Designing an antibody against a RelE-family toxin

A proline, the second of two in a row, stands out in a surface loop of the target, a bacterial RelE-family toxin from a toxin-antitoxin system. With a nearby isoleucine, the pair forms a nonpolar patch in a site otherwise rich in charged side chains.

Target sequence: MIQSFGDRETERLSAREPVPSLDPRIARVALRKLRQIDAACRLEDLRIPPGNRLELLRVDRAGQYSIRINDQWRICFKWGDAGPEGVEIVDYH

Starting antibody Fv: VH: QVQLQESGPGLVKPSQTLSLTCSFSGFPEDDDDLVYGWIRQPSGKGLEWLAYIDVEDESQYNPSLKSRLTISKDTSKNQVSLKITSVTAADTAVYFCARLEKTHFKYWGQGTLVTVSS VL: DIQMTQSTSSLSASVGDRVTITCRASQRINGNLAWYQQKPGKAVKLLIYYASSLQSGVPSRFSGSGSGTDYTLTISSLQQEDFATYFCQQMMNGRFTFGQGTKLEIK

Co-folded model of the target and the binder:
Amino acid sequence: MIQSFGDRETERLSAREPVPSLDPRIARVALRKLRQIDAACRLEDLRIPPGNRLELLRVDRAGQYSIRINDQWRICFKWGDAGPEGVEIVDYH
Amino acid sequence: QVQLQESGPGLVKPSQTLSLTCSFSGFPEDDDDLVYGWIRQPSGKGLEWLAYIDVEDESQYNPSLKSRLTISKDTSKNQVSLKITSVTAADTAVYFCARLEKTHFKYWGQGTLVTVSS
Amino acid sequence: DIQMTQSTSSLSASVGDRVTITCRASQRINGNLAWYQQKPGKAVKLLIYYASSLQSGVPSRFSGSGSGTDYTLTISSLQQEDFATYFCQQMMNGRFTFGQGTKLEIK
């Protein structure tokens, strides 16, 4: 279960509120991926579906993981003791 | 009521391509987390995972067989297919389709026997 | 390339017995381990996932335990319907391997 969000836009989208700054196609996929993160019992759950391409991040976001929305967008988070924290949709252009 | 049903040729000659289809039903229509895979069992032997595919057409293959395998899906028909090229007697097995849930195969078909023989 | 070994290929027991089936990984795994039951002519059935979590609809006499390289499935009081072949399965890095199976025969 998601413990916290890294920004307001991600929090609003997770609550099914409009996020005008996001392309509707991106928002739909992001909401699906947020539901997967919320339902995950273990970090390794997020390796399936394989389209998530679960990755441990380095440098700027060291200690964080990401799952893929598309070639440009990811969802980044920390895996805390109680579950996912600081969940944030990120533009990785 | 979740159902998976394998369909295959029964008998295939060596060097040909083996084609399998799995039809599934009883899952929620809007379940975006559907992942389906193939597992096989040669007679009197253990289980061997082959491949899986998700709703975004992203797939993974058993590395030892990857060069001969192709998994695909047709969402409009609720079907997942597997092809195995250049088959030999070692490919004789019961072939199962199964739904992957997180890190385990929760629902399995009954299996279909494929024999590779001249 | 993680191999799963079930050292016992066949095991005989009586109704009411406590039965333990073991599975060993060739290297440490992360506890993403499942147990399956296979009977002739029937679909394979998931019993245990995450090493110790009981799948819905599976009798509570089935339990799983273990960590690292050593995992066990326990049937606390064997029933007539429990004669079957039992497989363990691991997943790491999106790749699956199965044990070769343990056939449980009821005396």

Residues are numbered sequentially along each chain, not by an antibody scheme. All structures and outcomes here are computed predictions, untested by experiment.

1. What does heavy-chain E58D/light-chain Y50V do? Heavy-chain Glu58 lies against target Pro50 and Gly51 and forms a salt bridge with Arg53, while light-chain Tyr50 rests on target Cys41 and Arg42 and hydrogen-bonds to Asp45. The candidate ranks about level with the start and is not kept. The shorter aspartate preserves the glutamate's contacts, whereas valine only grazes target Arg42, suggesting that this tyrosine is dispensable.

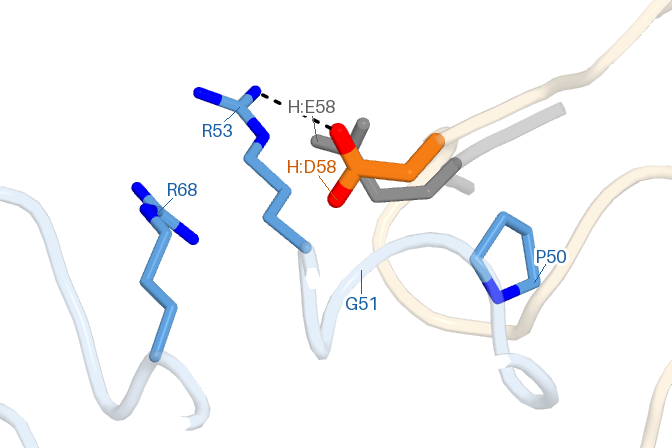
Heavy-chain E58D beside target Pro50, Gly51 and Arg53, with the old side chain gray, the new one orange and target residues blue. Only one of the repeated predictions is pictured each time, with dashes for its possible hydrogen bonds; the text counts only contacts that most of the models share.

2. How does heavy-chain K102R/light-chain N30S fare? Heavy-chain Lys102 hydrogen-bonds to the backbone of target Ala39 and pairs with Asp45, and light-chain Asn30 brushes target Arg42 and Glu44. The ranking hardly moves, so the start stays. Arginine touches target Ala39 and Asp45 without lysine's polar bonds, while the serine's backbone hydrogen-bonds to target Arg42. These changes may offset each other, or both may matter little.

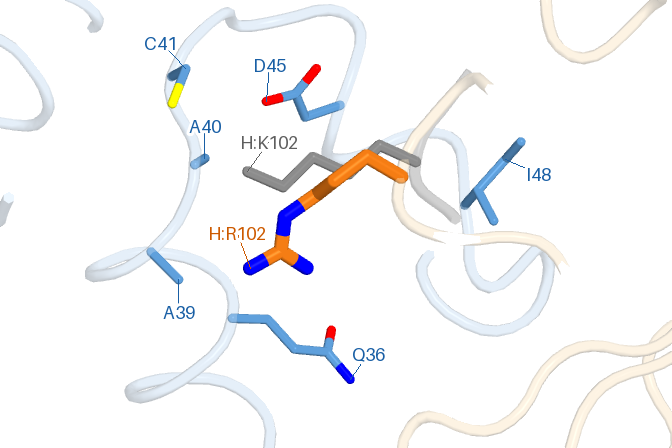
Heavy-chain K102R near target Ala39 and Asp45.

3. What about heavy-chain D54S/light-chain N32R? Heavy-chain Asp54 fits against target Pro49 and Pro50 and hydrogen-bonds to the Gly51 backbone, and light-chain Asn32 hydrogen-bonds to target Arg42. The result is a large predicted loss, and both mutations are dropped. The antibody can no longer be placed reliably, so its new contacts are unknown. Serine may fall short of the loop, or arginine may repel target Arg42, but this pair cannot separate the two.

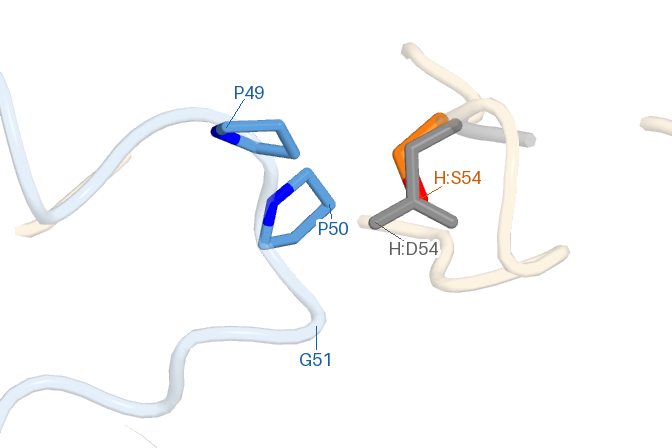
Heavy-chain D54S, overlaid on the earlier design's pose, with target Pro49, Pro50 and Gly51.

4. Where does heavy-chain Y52F/light-chain Y50D land? Heavy-chain Tyr52 covers target Ile48 and Pro50, and light-chain Tyr50 meets target Cys41, Arg42 and Asp45. It ranks about the same as the start, which is retained. Phenylalanine keeps the nonpolar contacts, so the hydroxyl seems unnecessary. Aspartate forms a salt bridge with target Arg42, which light-chain Asn30 and Asn32 now also lean against, perhaps making up for the lost ring.

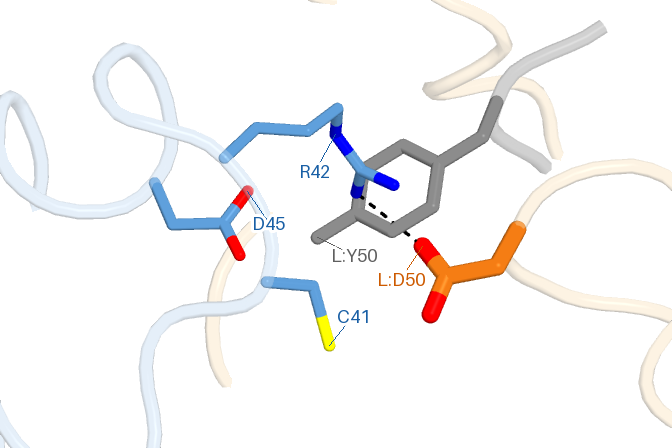
Light-chain Y50D with target Cys41, Arg42 and Asp45.

5. What comes of heavy-chain D32E/Y36L? Heavy-chain Asp32 lies against target Arg32, while heavy-chain Tyr36 has no lasting contact with the toxin. This candidate ranks better and becomes the best design so far. Glutamate adds a salt bridge to target Arg32, plausibly through its longer reach, and heavy-chain Thr103 now touches target Glu44. Leucine makes no lasting contact either, but it could act indirectly, so the gain belongs to the pair.

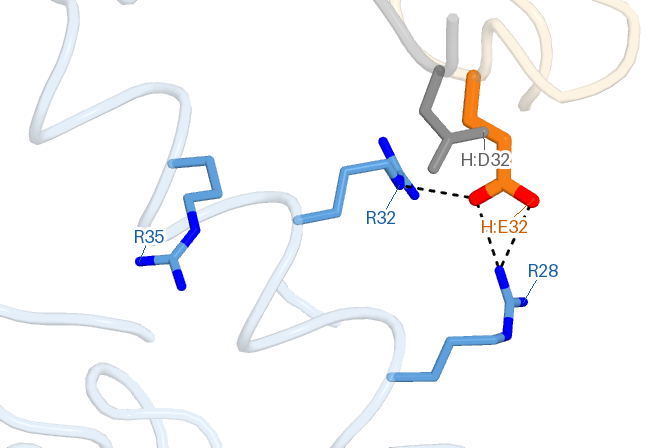
Heavy-chain D32E facing target Arg28, Arg32 and Arg35.

6. What happens with heavy-chain D54V alone? The aspartate sits against target Pro49 and Pro50 and bonds to the Gly51 backbone. The candidate ranks far lower and is set aside. No dependable model of the complex emerges. Valine's branched, nonpolar side chain cannot accept a hydrogen bond, so the loop probably needs aspartate's particular shape and polar tip.

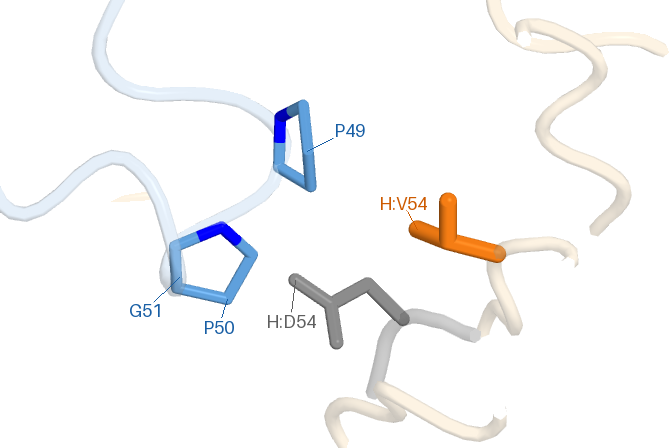
Heavy-chain D54V at target Pro49, Pro50 and Gly51.

7. How does heavy-chain E32D/Y52S compare? Heavy-chain Glu32 pairs with target Arg32, and heavy-chain Tyr52 covers target Ile48 and Pro50. A predicted loss leaves candidate 5 in place. Aspartate still touches target Arg32 but trades the salt bridge for a backbone hydrogen bond, and serine makes no steady contact. Heavy-chain Gln60 comes against target Pro50, while heavy-chain Thr103 leaves target Glu44. The missing ring, the missing salt bridge or both could be responsible.

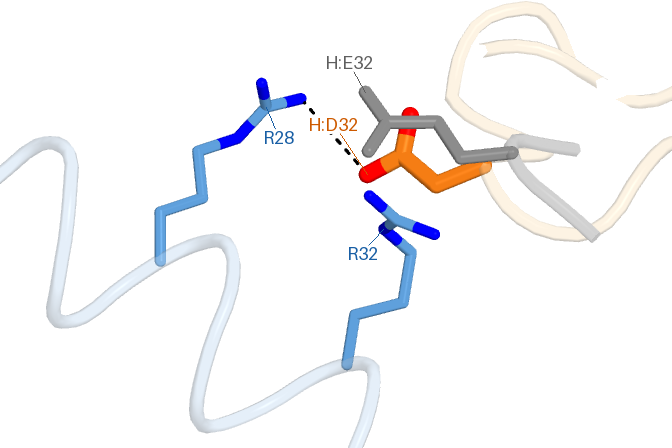
Heavy-chain E32D beside target Arg28 and Arg32.

8. What is the effect of heavy-chain T103I? The threonine rests against target Glu44. The rank is essentially unchanged, and threonine stays. Isoleucine only skims target Asp45, suggesting that extra nonpolar bulk finds little use beside this acidic patch.

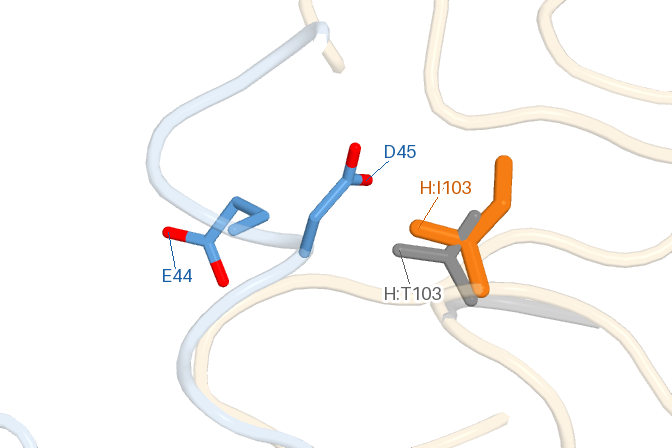
Heavy-chain T103I near target Glu44 and Asp45.

9. And heavy-chain D33N? The aspartate touches target Gln36 and hydrogen-bonds to it. Neither a clear gain nor a loss is predicted, and the mutation is not kept. Asparagine preserves those contacts, although light-chain Asn93 loses a backbone hydrogen bond to target Glu44. Hydrogen bonding to a neutral glutamine apparently needs no charge here.

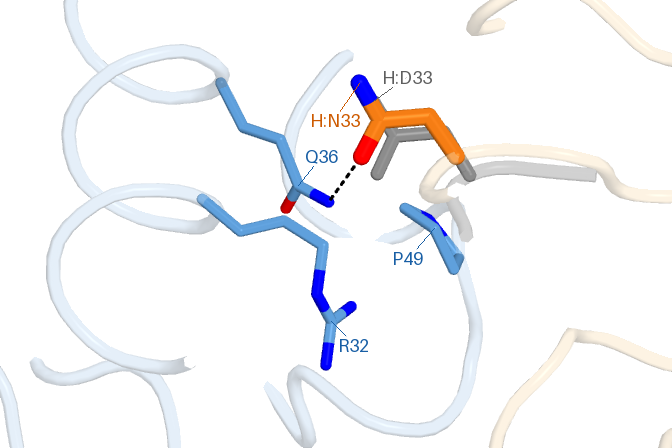
Heavy-chain D33N with target Arg32, Gln36 and Pro49.

10. What follows from heavy-chain D33I/E58R? Heavy-chain Asp33 bonds to target Gln36, and heavy-chain Glu58 lies along target Pro50 and Gly51 and pairs with Arg53. The candidate ranks worse and is dropped. Isoleucine touches target Arg32 and Gln36 without a hydrogen bond, and the new arginine brings positive charge close to target Arg53. Light-chain Asn93 again loses its bond to target Glu44. Repulsion and lost polar bonds are both plausible causes.

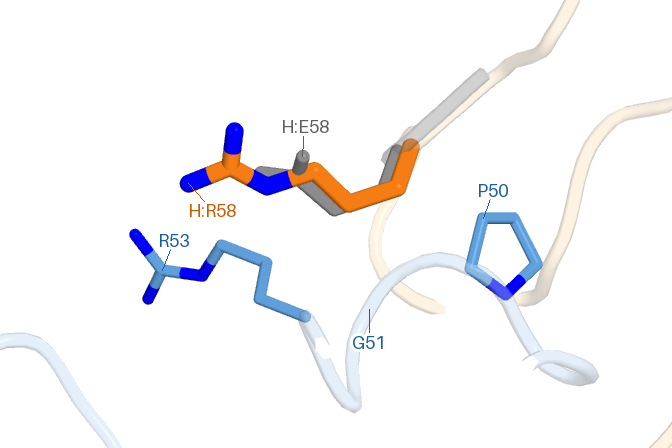
Heavy-chain E58R beside target Pro50, Gly51 and Arg53.

11. How does heavy-chain T103K do? The threonine's partner is target Glu44. The predicted loss is large, so threonine remains. Lysine forms salt bridges with target Glu44 and Asp45 but also approaches the positive Arg42. Heavy-chain Val35 lets go of target Pro50, and light-chain Tyr50 and Asn93 lose contacts with target Arg42 and Glu44, respectively. Since isoleucine is tolerated, lysine's charge or length probably disturbs more than its salt bridges repay.

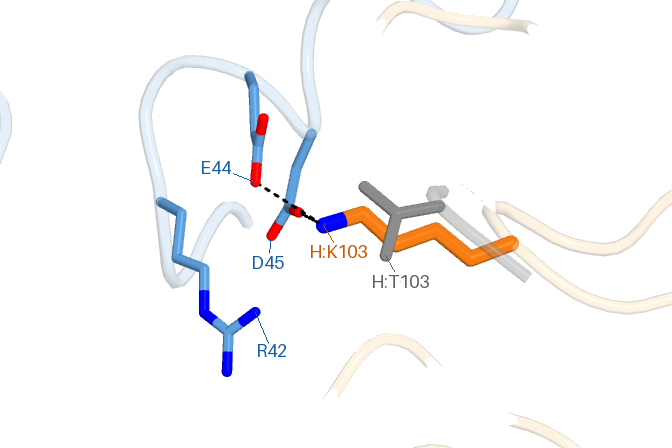
Heavy-chain T103K among target Arg42, Glu44 and Asp45.

12. What does heavy-chain L100P bring? This CDR-H3 leucine sits against target Ile48. The candidate ranks higher and is now the best design so far. Proline makes only glancing contact with Ile48, while heavy-chain Asp33 gains contact with target Arg32. The contacts alone hardly explain the result, though proline's restricted backbone may hold the loop in a suitable shape.

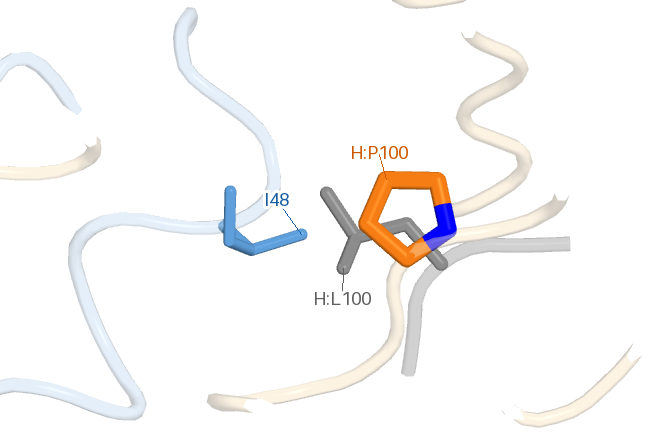
Heavy-chain L100P next to target Ile48.

13. Where does heavy-chain P100L/light-chain N93D rank? The proline grazes target Ile48, and the asparagine's backbone hydrogen-bonds to target Glu44. It ranks lower, and neither mutation is kept. Leucine regains fuller contact with target Ile48, while heavy-chain Asp33 parts from target Arg32. The new aspartate pairs with target Arg47 but sits near the negative Glu44. Undoing the proline could account for the loss, leaving the aspartate's own effect uncertain.

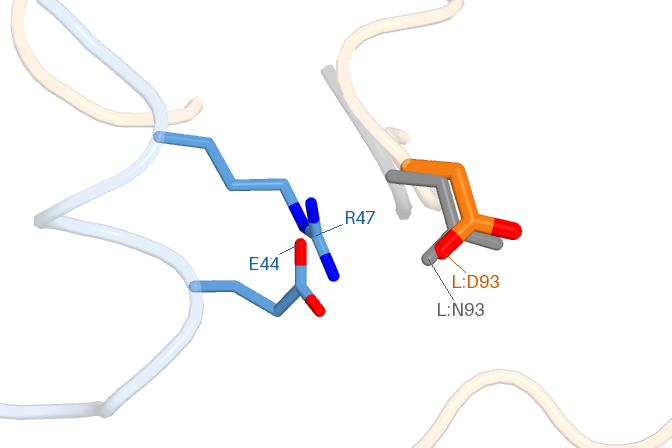
Light-chain N93D with target Glu44 and Arg47.

14. What about heavy-chain D54F/light-chain N93V? The aspartate meets target Pro49, Pro50 and Gly51, and the asparagine bonds through its backbone to target Glu44. This candidate ranks far worse and is discarded. Its placement is too uncertain to read contacts from. Phenylalanine is bulky and cannot replace the bond to target Gly51, a likely cause given candidate 6, although the light-chain mutation may contribute.

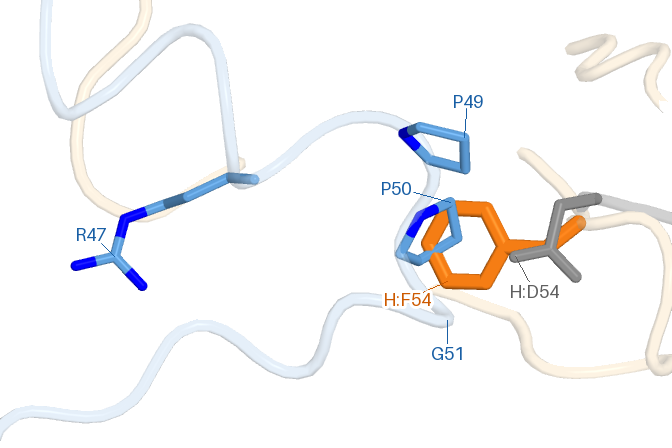
Heavy-chain D54F, overlaid on the earlier design's pose, with target Arg47, Pro49, Pro50 and Gly51.

15. What does heavy-chain E101Y/H104R change? Neither Glu101 nor His104, both in CDR-H3, touches the target steadily. The outcome is a predicted gain, and both mutations are kept. The new side chains also lack steady contact, but light-chain Asn32 and Met92 now rest against target Glu44. An indirect adjustment of the loops is plausible, and neither mutation can be credited alone.

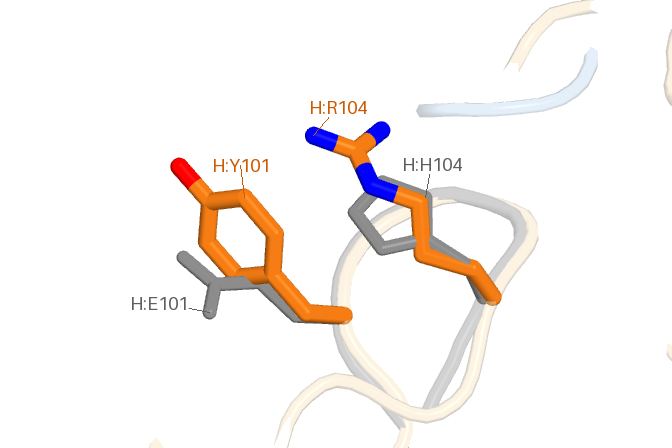
Heavy-chain E101Y/H104R, with no target residue near enough to be drawn.

Candidate 15 is the best overall. It carries heavy-chain D32E/Y36L/L100P/E101Y/H104R with an unchanged light chain, ranks far better than the start and has a confidently predicted interface.

Final design: VH: QVQLQESGPGLVKPSQTLSLTCSFSGFPEDDEDLVLGWIRQPSGKGLEWLAYIDVEDESQYNPSLKSRLTISKDTSKNQVSLKITSVTAADTAVYFCARPYKTRFKYWGQGTLVTVSS VL: DIQMTQSTSSLSASVGDRVTITCRASQRINGNLAWYQQKPGKAVKLLIYYASSLQSGVPSRFSGSGSGTDYTLTISSLQQEDFATYFCQQMMNGRFTFGQGTKLEIK

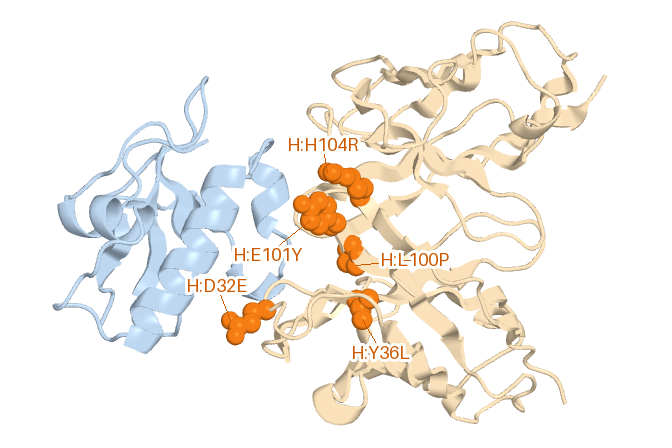
The final complex, with the target pale blue, the antibody pale orange and side chains that differ from the start as orange spheres.

What, then, does this target want from a binder? At its Ile48 to Gly51 loop, the predictions favor heavy-chain Asp54 bonding to the backbone, since every candidate replacing it ranks far lower. Heavy-chain Val35 and an aromatic ring at heavy-chain position 52 supply nonpolar cover. Around them, acidic side chains meet the target's arginines: heavy-chain Glu32 faces Arg28 and Arg32, heavy-chain Glu56 faces Arg32, and either acid at heavy-chain position 58 faces Arg53. Aspartate or asparagine at heavy-chain position 33 suits target Gln36.

Near target Glu44 and Asp45, heavy-chain Lys102 and light-chain Tyr50 make contacts but appear replaceable, while heavy-chain position 103 does best with the uncharged threonine or isoleucine. The predictions also favor heavy-chain Pro100 and the Tyr101 and Arg104 pair, perhaps for loop shape. They argue against replacing heavy-chain Asp54 or putting lysine at heavy-chain position 103 and, less certainly, against removing the ring at heavy-chain position 52 or placing positive charge beside target Arg53.